# Side-chain replacements in a minibinder against Elongin-B

Target, Elongin-B: MDVFLMVRRKNVTLFLDAKESTTVIELKKIIKGILKKNLDEILLYKDNQQIDETKTLGDVGYTSVTAKAQAPATIGLVFKQDDGTFEPLEITELSTPPDLPEVMKPQETAASHAQECN

Starting binder: EQIVIFFIRGKTFIFDSKESSEEFLILILRLLIDLVKEGVTSIYLVKREKNSVSFYAKKGGKLFKKKVEFNQ

A model of the two together, with the target as the first chain:
Amino acid sequence: MDVFLMVRRKNVTLFLDAKESTTVIELKKIIKGILKKNLDEILLYKDNQQIDETKTLGDVGYTSVTAKAQAPATIGLVFKQDDGTFEPLEITELSTPPDLPEVMKPQETAASHAQECN
Amino acid sequence: EQIVIFFIRGKTFIFDSKESSEEFLILILRLLIDLVKEGVTSIYLVKREKNSVSFYAKKGGKLFKKKVEFNQ
């Protein structure tokens, strides 16, 4: 069963899909590949509780009913600091809905760049 | 300012987002899921208007535009 998640840390939001059977350690591997952090440099939180890496997303409470594409569930993310301790969990609130229109551009994207890049 | 990343079915899409709402980002998520299923490999612009969202994208190595309209 598909689950849809927002992995959030400060001003970063990572949307991803997974399975209820996906383990937390597997999710961390995905995050590692995207954010370029080692597995021992990240921790994941449900609300204010650190998630047990040996459990599946379903075991932790992320199911196709509670983590839908139209209403993804939030996972908190913290990084390891230079002193070897983990930073506190902080998530910057998203803006209130603005008046339309809105425009989003991929980083450094132009039509000619899109033709040459993935 | 926000950094928004979508990782859907092995494809990564990274956007800089100034003051985008959670509602808009979730709308993009839902539409992006369908676009990736259709074979979209990259997106170079997303534009939301009053009654539509436009994706300027690449599918099968070709550029195309997809516009999705809403009941609003």

All structures and binding outcomes here are predictions from modeled interfaces, not measurements.

## V4I, L29F and F64Y

Binder V4, in the first strand, rests against target F15, while L29, in the helix, touches target F15, A69 and P72. Binder F64 has no stable contact. Together, the replacements tighten the binder's predicted grip, and this mutant becomes the running best.

I4 still meets target F15. In a shifted pose, F29 gives up target A69 but adds F4 and L16, and binder I8 loses target L16. The larger ring probably fills this hydrophobic patch better, though no single replacement can be credited.

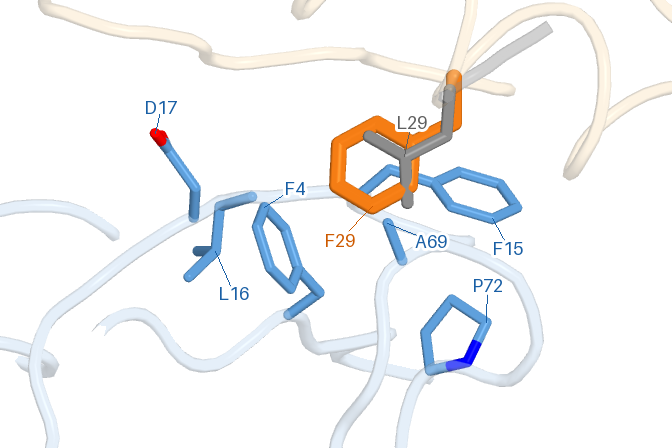
L29F, with the old side chain gray, the new one orange, and target F4, F15, L16, D17, A69 and P72 blue. Here and below, any dashes link polar atoms that lie close in one sampled model; the description keeps to bonds found in a majority of the models.

## N51R

Binder N51 sits in a loop with no lasting target contact. N51R is predicted to be an affinity-neutral change. The arginine finds no partner either, and the running best stands.

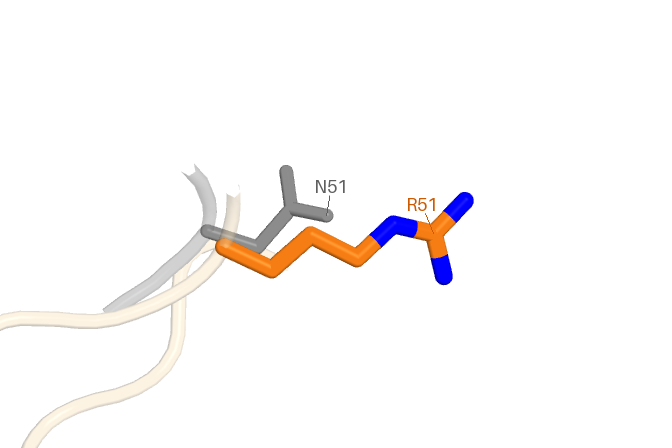
N51R, with no target residue near enough to draw.

## E69D

Binder E69, in the last strand, does not engage the target. With E69D, the binder is expected to bind much as before. The shorter acid is equally uninvolved, and although binder D16 gains a contact with target Q107, the replacement is not kept.

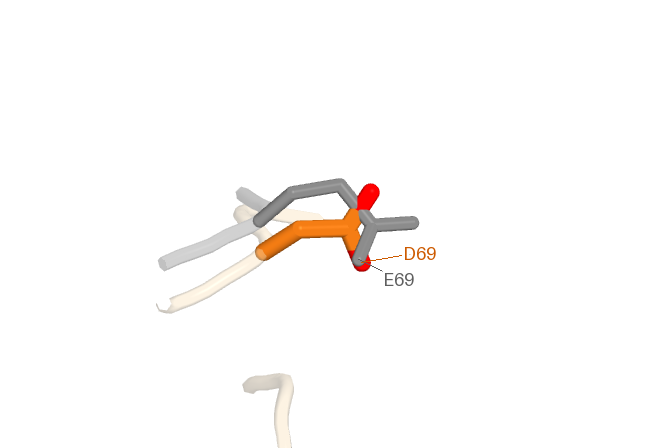
E69D, with no target residue in drawing range.

## E1Q, I3L and K58I

Binder E1 makes a backbone hydrogen bond to target N11. I3 pairs its backbone with target N11 and T13 and touches V12, while K58 has no steady partner. The replacements leave the modeled grip about as it was and are dropped.

Q1 and L3 repeat the old contacts, and I58 adds none. Backbone bonds need no particular side chain, which may explain the tolerance.

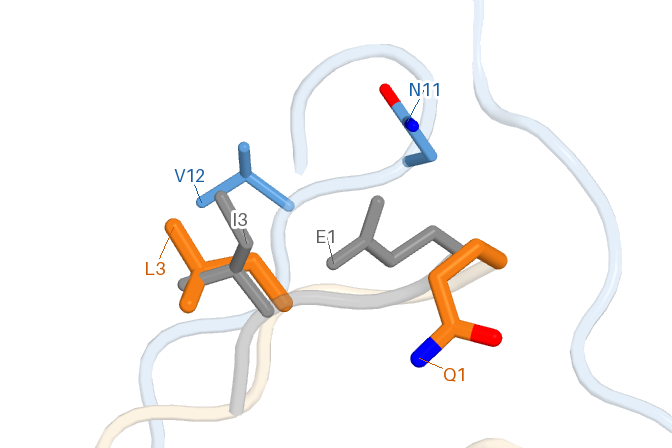
I3L and E1Q beside target N11 and V12.

## E1I, F6Y and R48P

Binder E1 bonds to target N11 and F6 lies against target F15, while R48, in the third strand, has no stable contact in the running best. The variant is computed to reduce affinity and is discarded.

I1 and Y6 keep those contacts, but binder S21 loses target P97. Proline lacks a backbone NH and may disturb the strand, or the tyrosine hydroxyl may suit its surroundings poorly. This mutant cannot separate the possibilities.

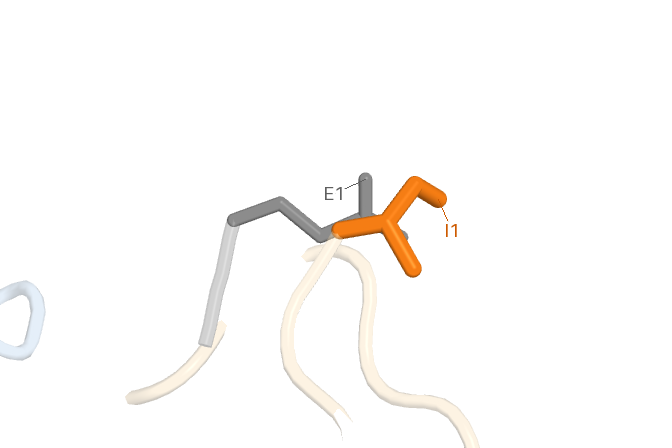
E1I, with no target residue close enough to show.

## E22Y

Binder E22, early in the helix, leans on target M6 and L94. With E22Y, the binder may well bind just as before, according to the model, so the running best stays.

Tyrosine reaches both residues, suggesting that nonpolar contact matters more here than negative charge. Binder S21 again loses target P97, so that loss need not be costly.

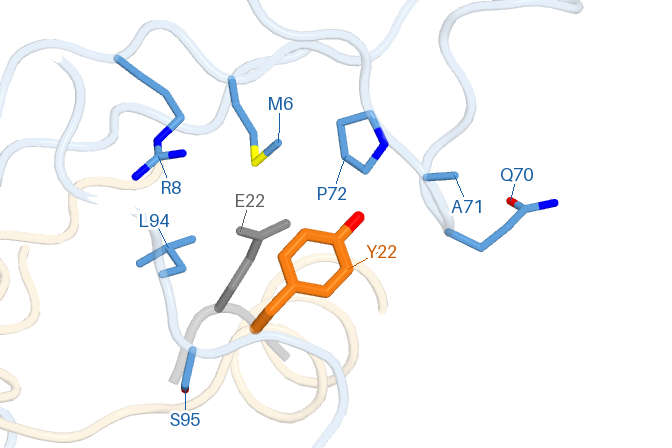
E22Y among target M6, R8, Q70, P72 and L94.

## F6V

The ring of binder F6, in the first strand, contacts target F15. Replacing it with valine loosens the predicted grip, so F6 stays.

Valine still touches target F15, and binder S21 parts from target P97. The small, branched side chain probably covers the target's ring less well than phenylalanine does.

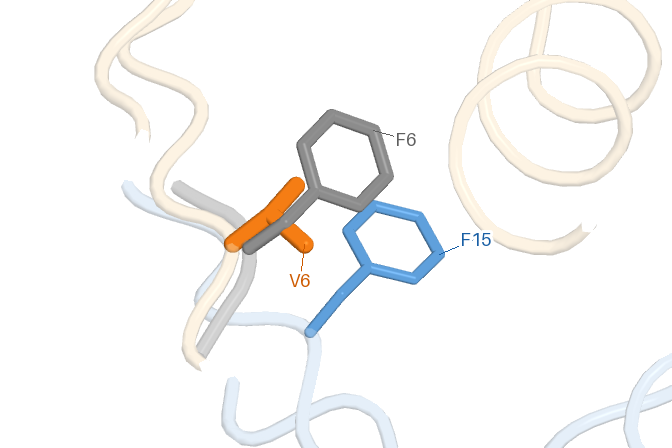
F6V next to target F15.

## E22D

This replacement shortens binder E22, which touches target M6 and L94, by one methylene. It is predicted to be affinity-reducing and is not kept.

Aspartate retains target L94 but loses M6. Since tyrosine is tolerated while an acid of the same charge is not, reach is the likely requirement.

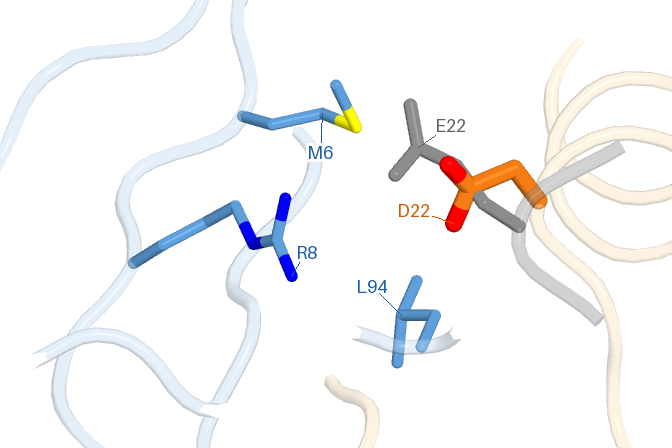
E22D with target M6, R8 and L94.

## E49H

Binder E49, in the third strand, has no consistent target partner. With E49H, the binder is expected to bind about as avidly as before. Histidine makes no steady contact either, and the running best is unchanged.

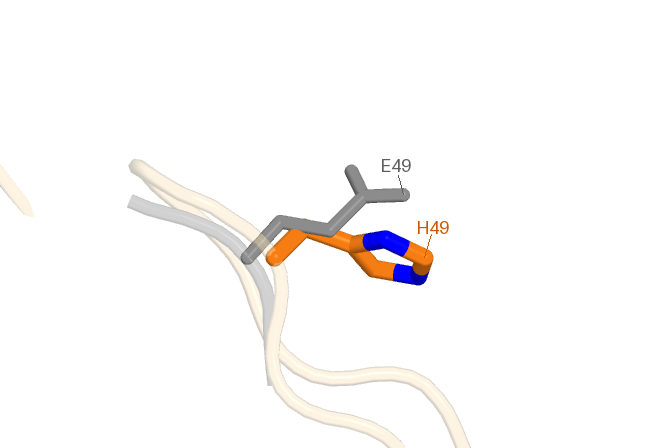
E49H, with no target residue near enough to appear.

## E69F

Binder E69, which lacks a stable contact, is exchanged for an aromatic residue. The computed grip stays about the same. Like aspartate, phenylalanine finds nothing to hold here, and it is not carried forward.

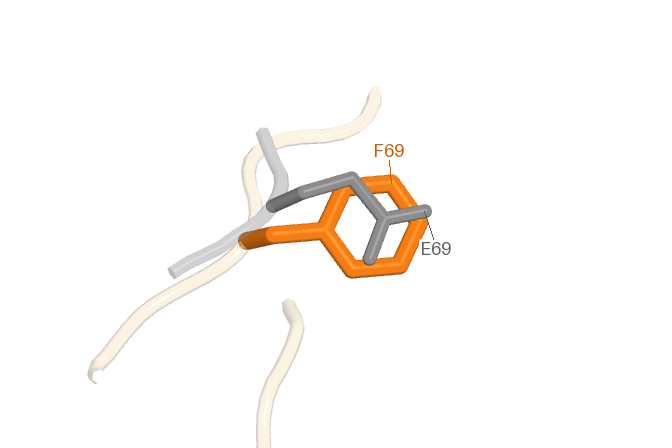
E69F, with the target too distant to draw.

## I4Y, F7Y and I8K

In the binder's first strand, I4 touches target F15, and I8 grazes target D17. F7 pairs its backbone with target F15 and sets its ring against I30 and I34 of the target helix. The variant is predicted to reduce affinity sharply and is discarded.

The model cannot place this mutant reliably, so there are no new contacts to read. Adding polar groups and bulk along a largely hydrophobic seam may be responsible, but no single replacement can be blamed.

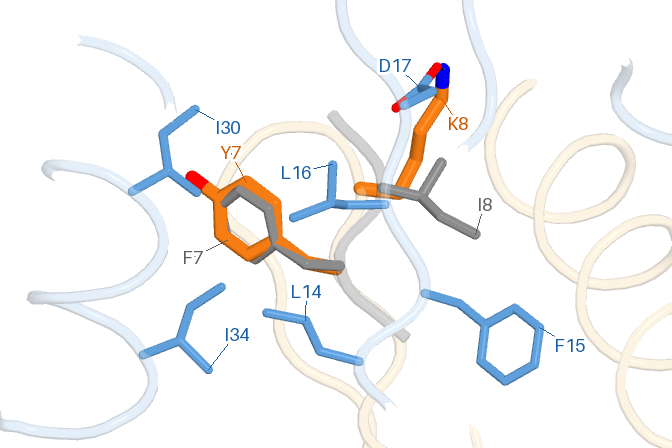
F7Y and I8K with target L14, F15, L16, D17, I30 and I34.

## I4S, I5F and N51Y

Binder I4 contacts target F15, while I5 pairs with the backbone of target T13 and F15 and nestles against L14 and I34. Binder N51 has no steady partner. With these replacements, the binder is expected to bind less avidly, and none is kept.

S4 only brushes target T13 and F15, and Y51 stays unengaged. F5 adds target V12 and L35, but binder I3 loses V12. Serine may sacrifice hydrophobic contact, or the new ring may crowd its neighbors.

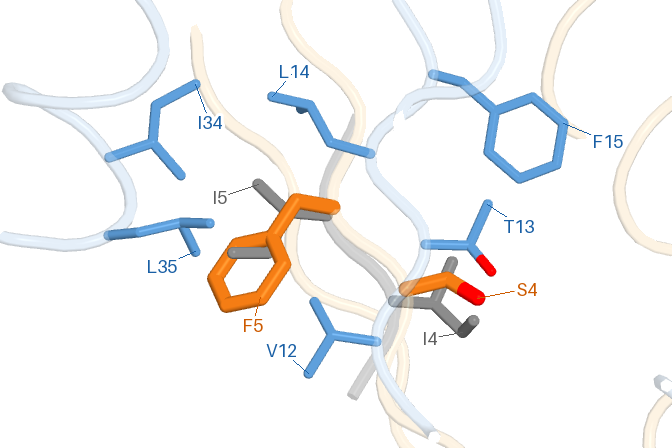
I5F and I4S with target V12, T13, L14, F15, I34 and L35.

## F7V, S20Y and S21H

The ring of binder F7 meets target I30 and I34. In the loop before the binder's helix, S20 skims target S95 and S21 touches target P97. The replacements leave the predicted grip much as it was, and the running best holds.

V7 loses target I30 but adds a backbone hydrogen bond with D17, a possible compensation. Y20 lightly touches target L94, and H21 keeps P97.

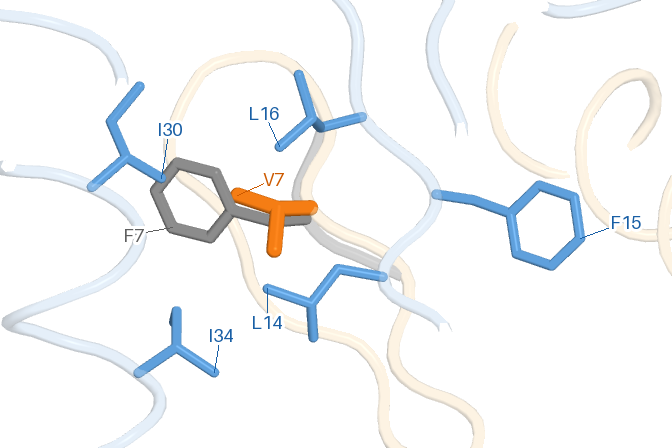
F7V with target L14, F15, L16, I30 and I34.

## F7R

Here binder F7, bonded to the backbone of target F15 and touching I30 and I34, is replaced alone. F7R is computed to be affinity-neutral and is not adopted.

Arginine keeps those contacts and adds a backbone bond with target D17, while binder Q2 loses target N11. Its aliphatic stem probably stands in for the ring. As with valine, aromaticity looks dispensable here.

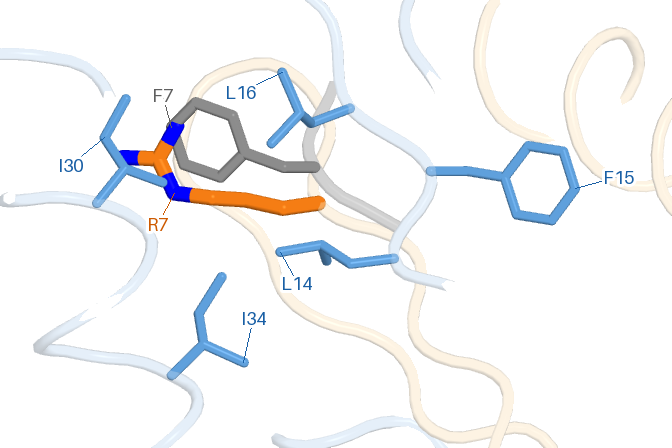
F7R alongside target L14, F15, L16, I30 and I34.

## A57F

Binder A57, in the fourth strand, has no stable target contact. With A57F, the binder is predicted to bind more avidly, and this mutant becomes the running best.

F57 does not engage the target either, but the pose shifts. Binder F7 gains target L16, binder I14 forms a backbone bond with target Q107, and binder F15 meets target K105. The effect is presumably indirect, perhaps through internal packing that repositions the binding strands.

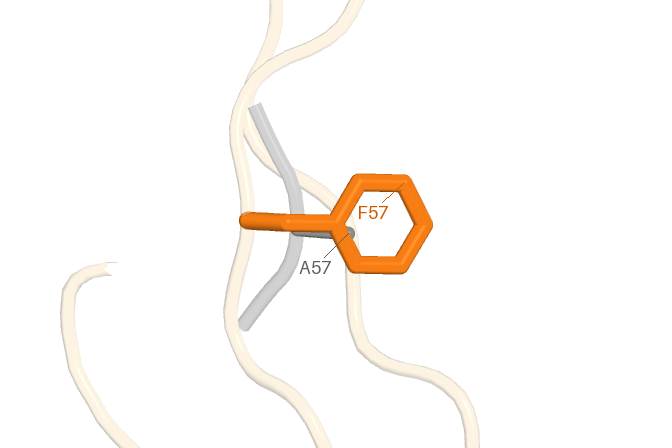
A57F, with no target residue close enough to draw.

## E22R, V46R and E49Y

Binder E22 touches target M6 and L94, V46 pairs its backbone with target M104, and E49 now grazes target L100 and P101. The replacements loosen the modeled grip and are dropped.

R22 keeps both partners, but R46 and Y49 have no steady contact. Binder F7 also loses target L16, and binder I14 lets go of target Q107. Weaker pairing with the target's C-terminal stretch is a plausible cause, though the three effects cannot be separated.

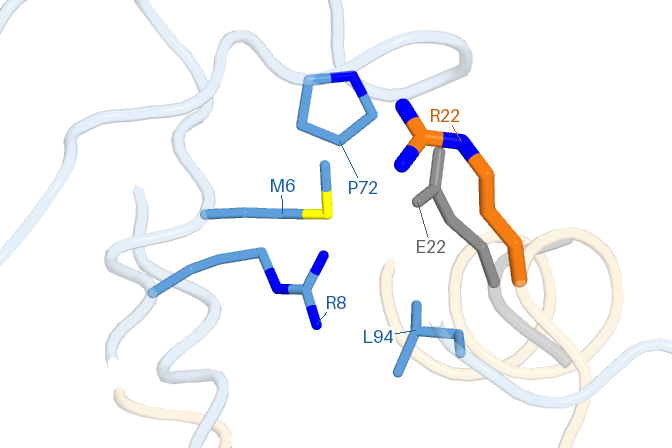
E22R with target M6, R8, P72 and L94.

## I5F, K47F and E49F

The side chain of binder I5 sits against target L14 and I34. K47 makes only glancing contact with target P101, E102 and V103, as E49 does with L100 and P101. The variant is predicted to be affinity-reducing, so the running best stays.

F5 again adds target V12 and L35, F47 settles against V103, and F49 against P101. Target P98 trades binder E19 for R48. These contacts do not explain the decline, although I5F appears in both this mutant and an earlier weaker one.

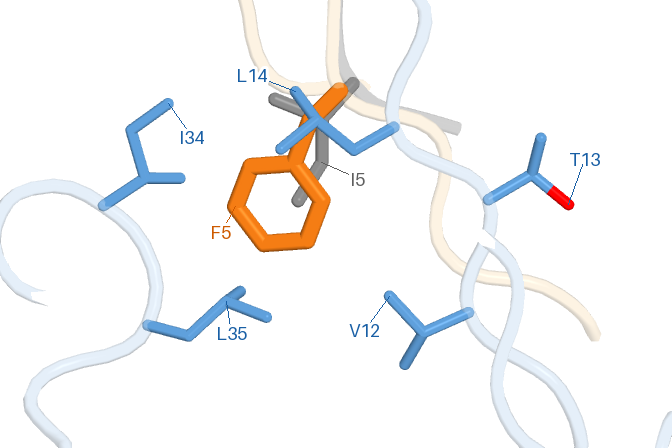
I5F with target V12, T13, L14, I34 and L35.

## The final design and what Elongin-B wants

The best design overall carries V4I, L29F, A57F and F64Y, and is predicted to bind better than the start, with a confidently modeled interface.

Final binder: EQIIIFFIRGKTFIFDSKESSEEFLILIFRLLIDLVKEGVTSIYLVKREKNSVSFYFKKGGKLYKKKVEFNQ

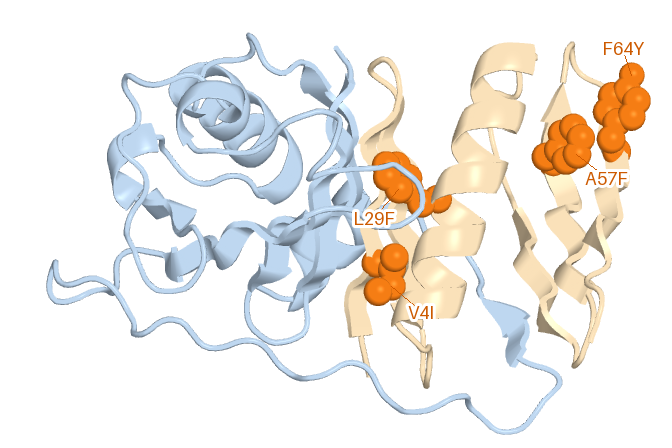
The whole final complex, with the target pale blue, the binder pale orange and side chains that differ from the start as orange spheres.

The predictions favor backbone pairing along two stretches of the target. Binder I3, I5 and F7 pair with target N11, T13 and F15, while binder I14, D16, V46 and R48 pair with target Q107, K105, M104 and E102. R48 also forms a salt bridge with target E102.

Around target F15, they favor hydrophobic binder side chains: phenylalanine at 6 and, on joint evidence only, isoleucine at 4 and phenylalanine at 29. Binder position 22 appears to need enough length to reach target M6 and L94, and phenylalanine at 57 helps without direct contact. Position 7 is more permissive, and the single replacements at 49, 51 and 69 make little difference.

The predictions argue against shrinking binder F6 to valine or E22 to aspartate. More tentatively, since these appear only in combinations, they disfavor serine or tyrosine at 4, phenylalanine at 5, lysine at 8, arginine at 46 and proline at 48.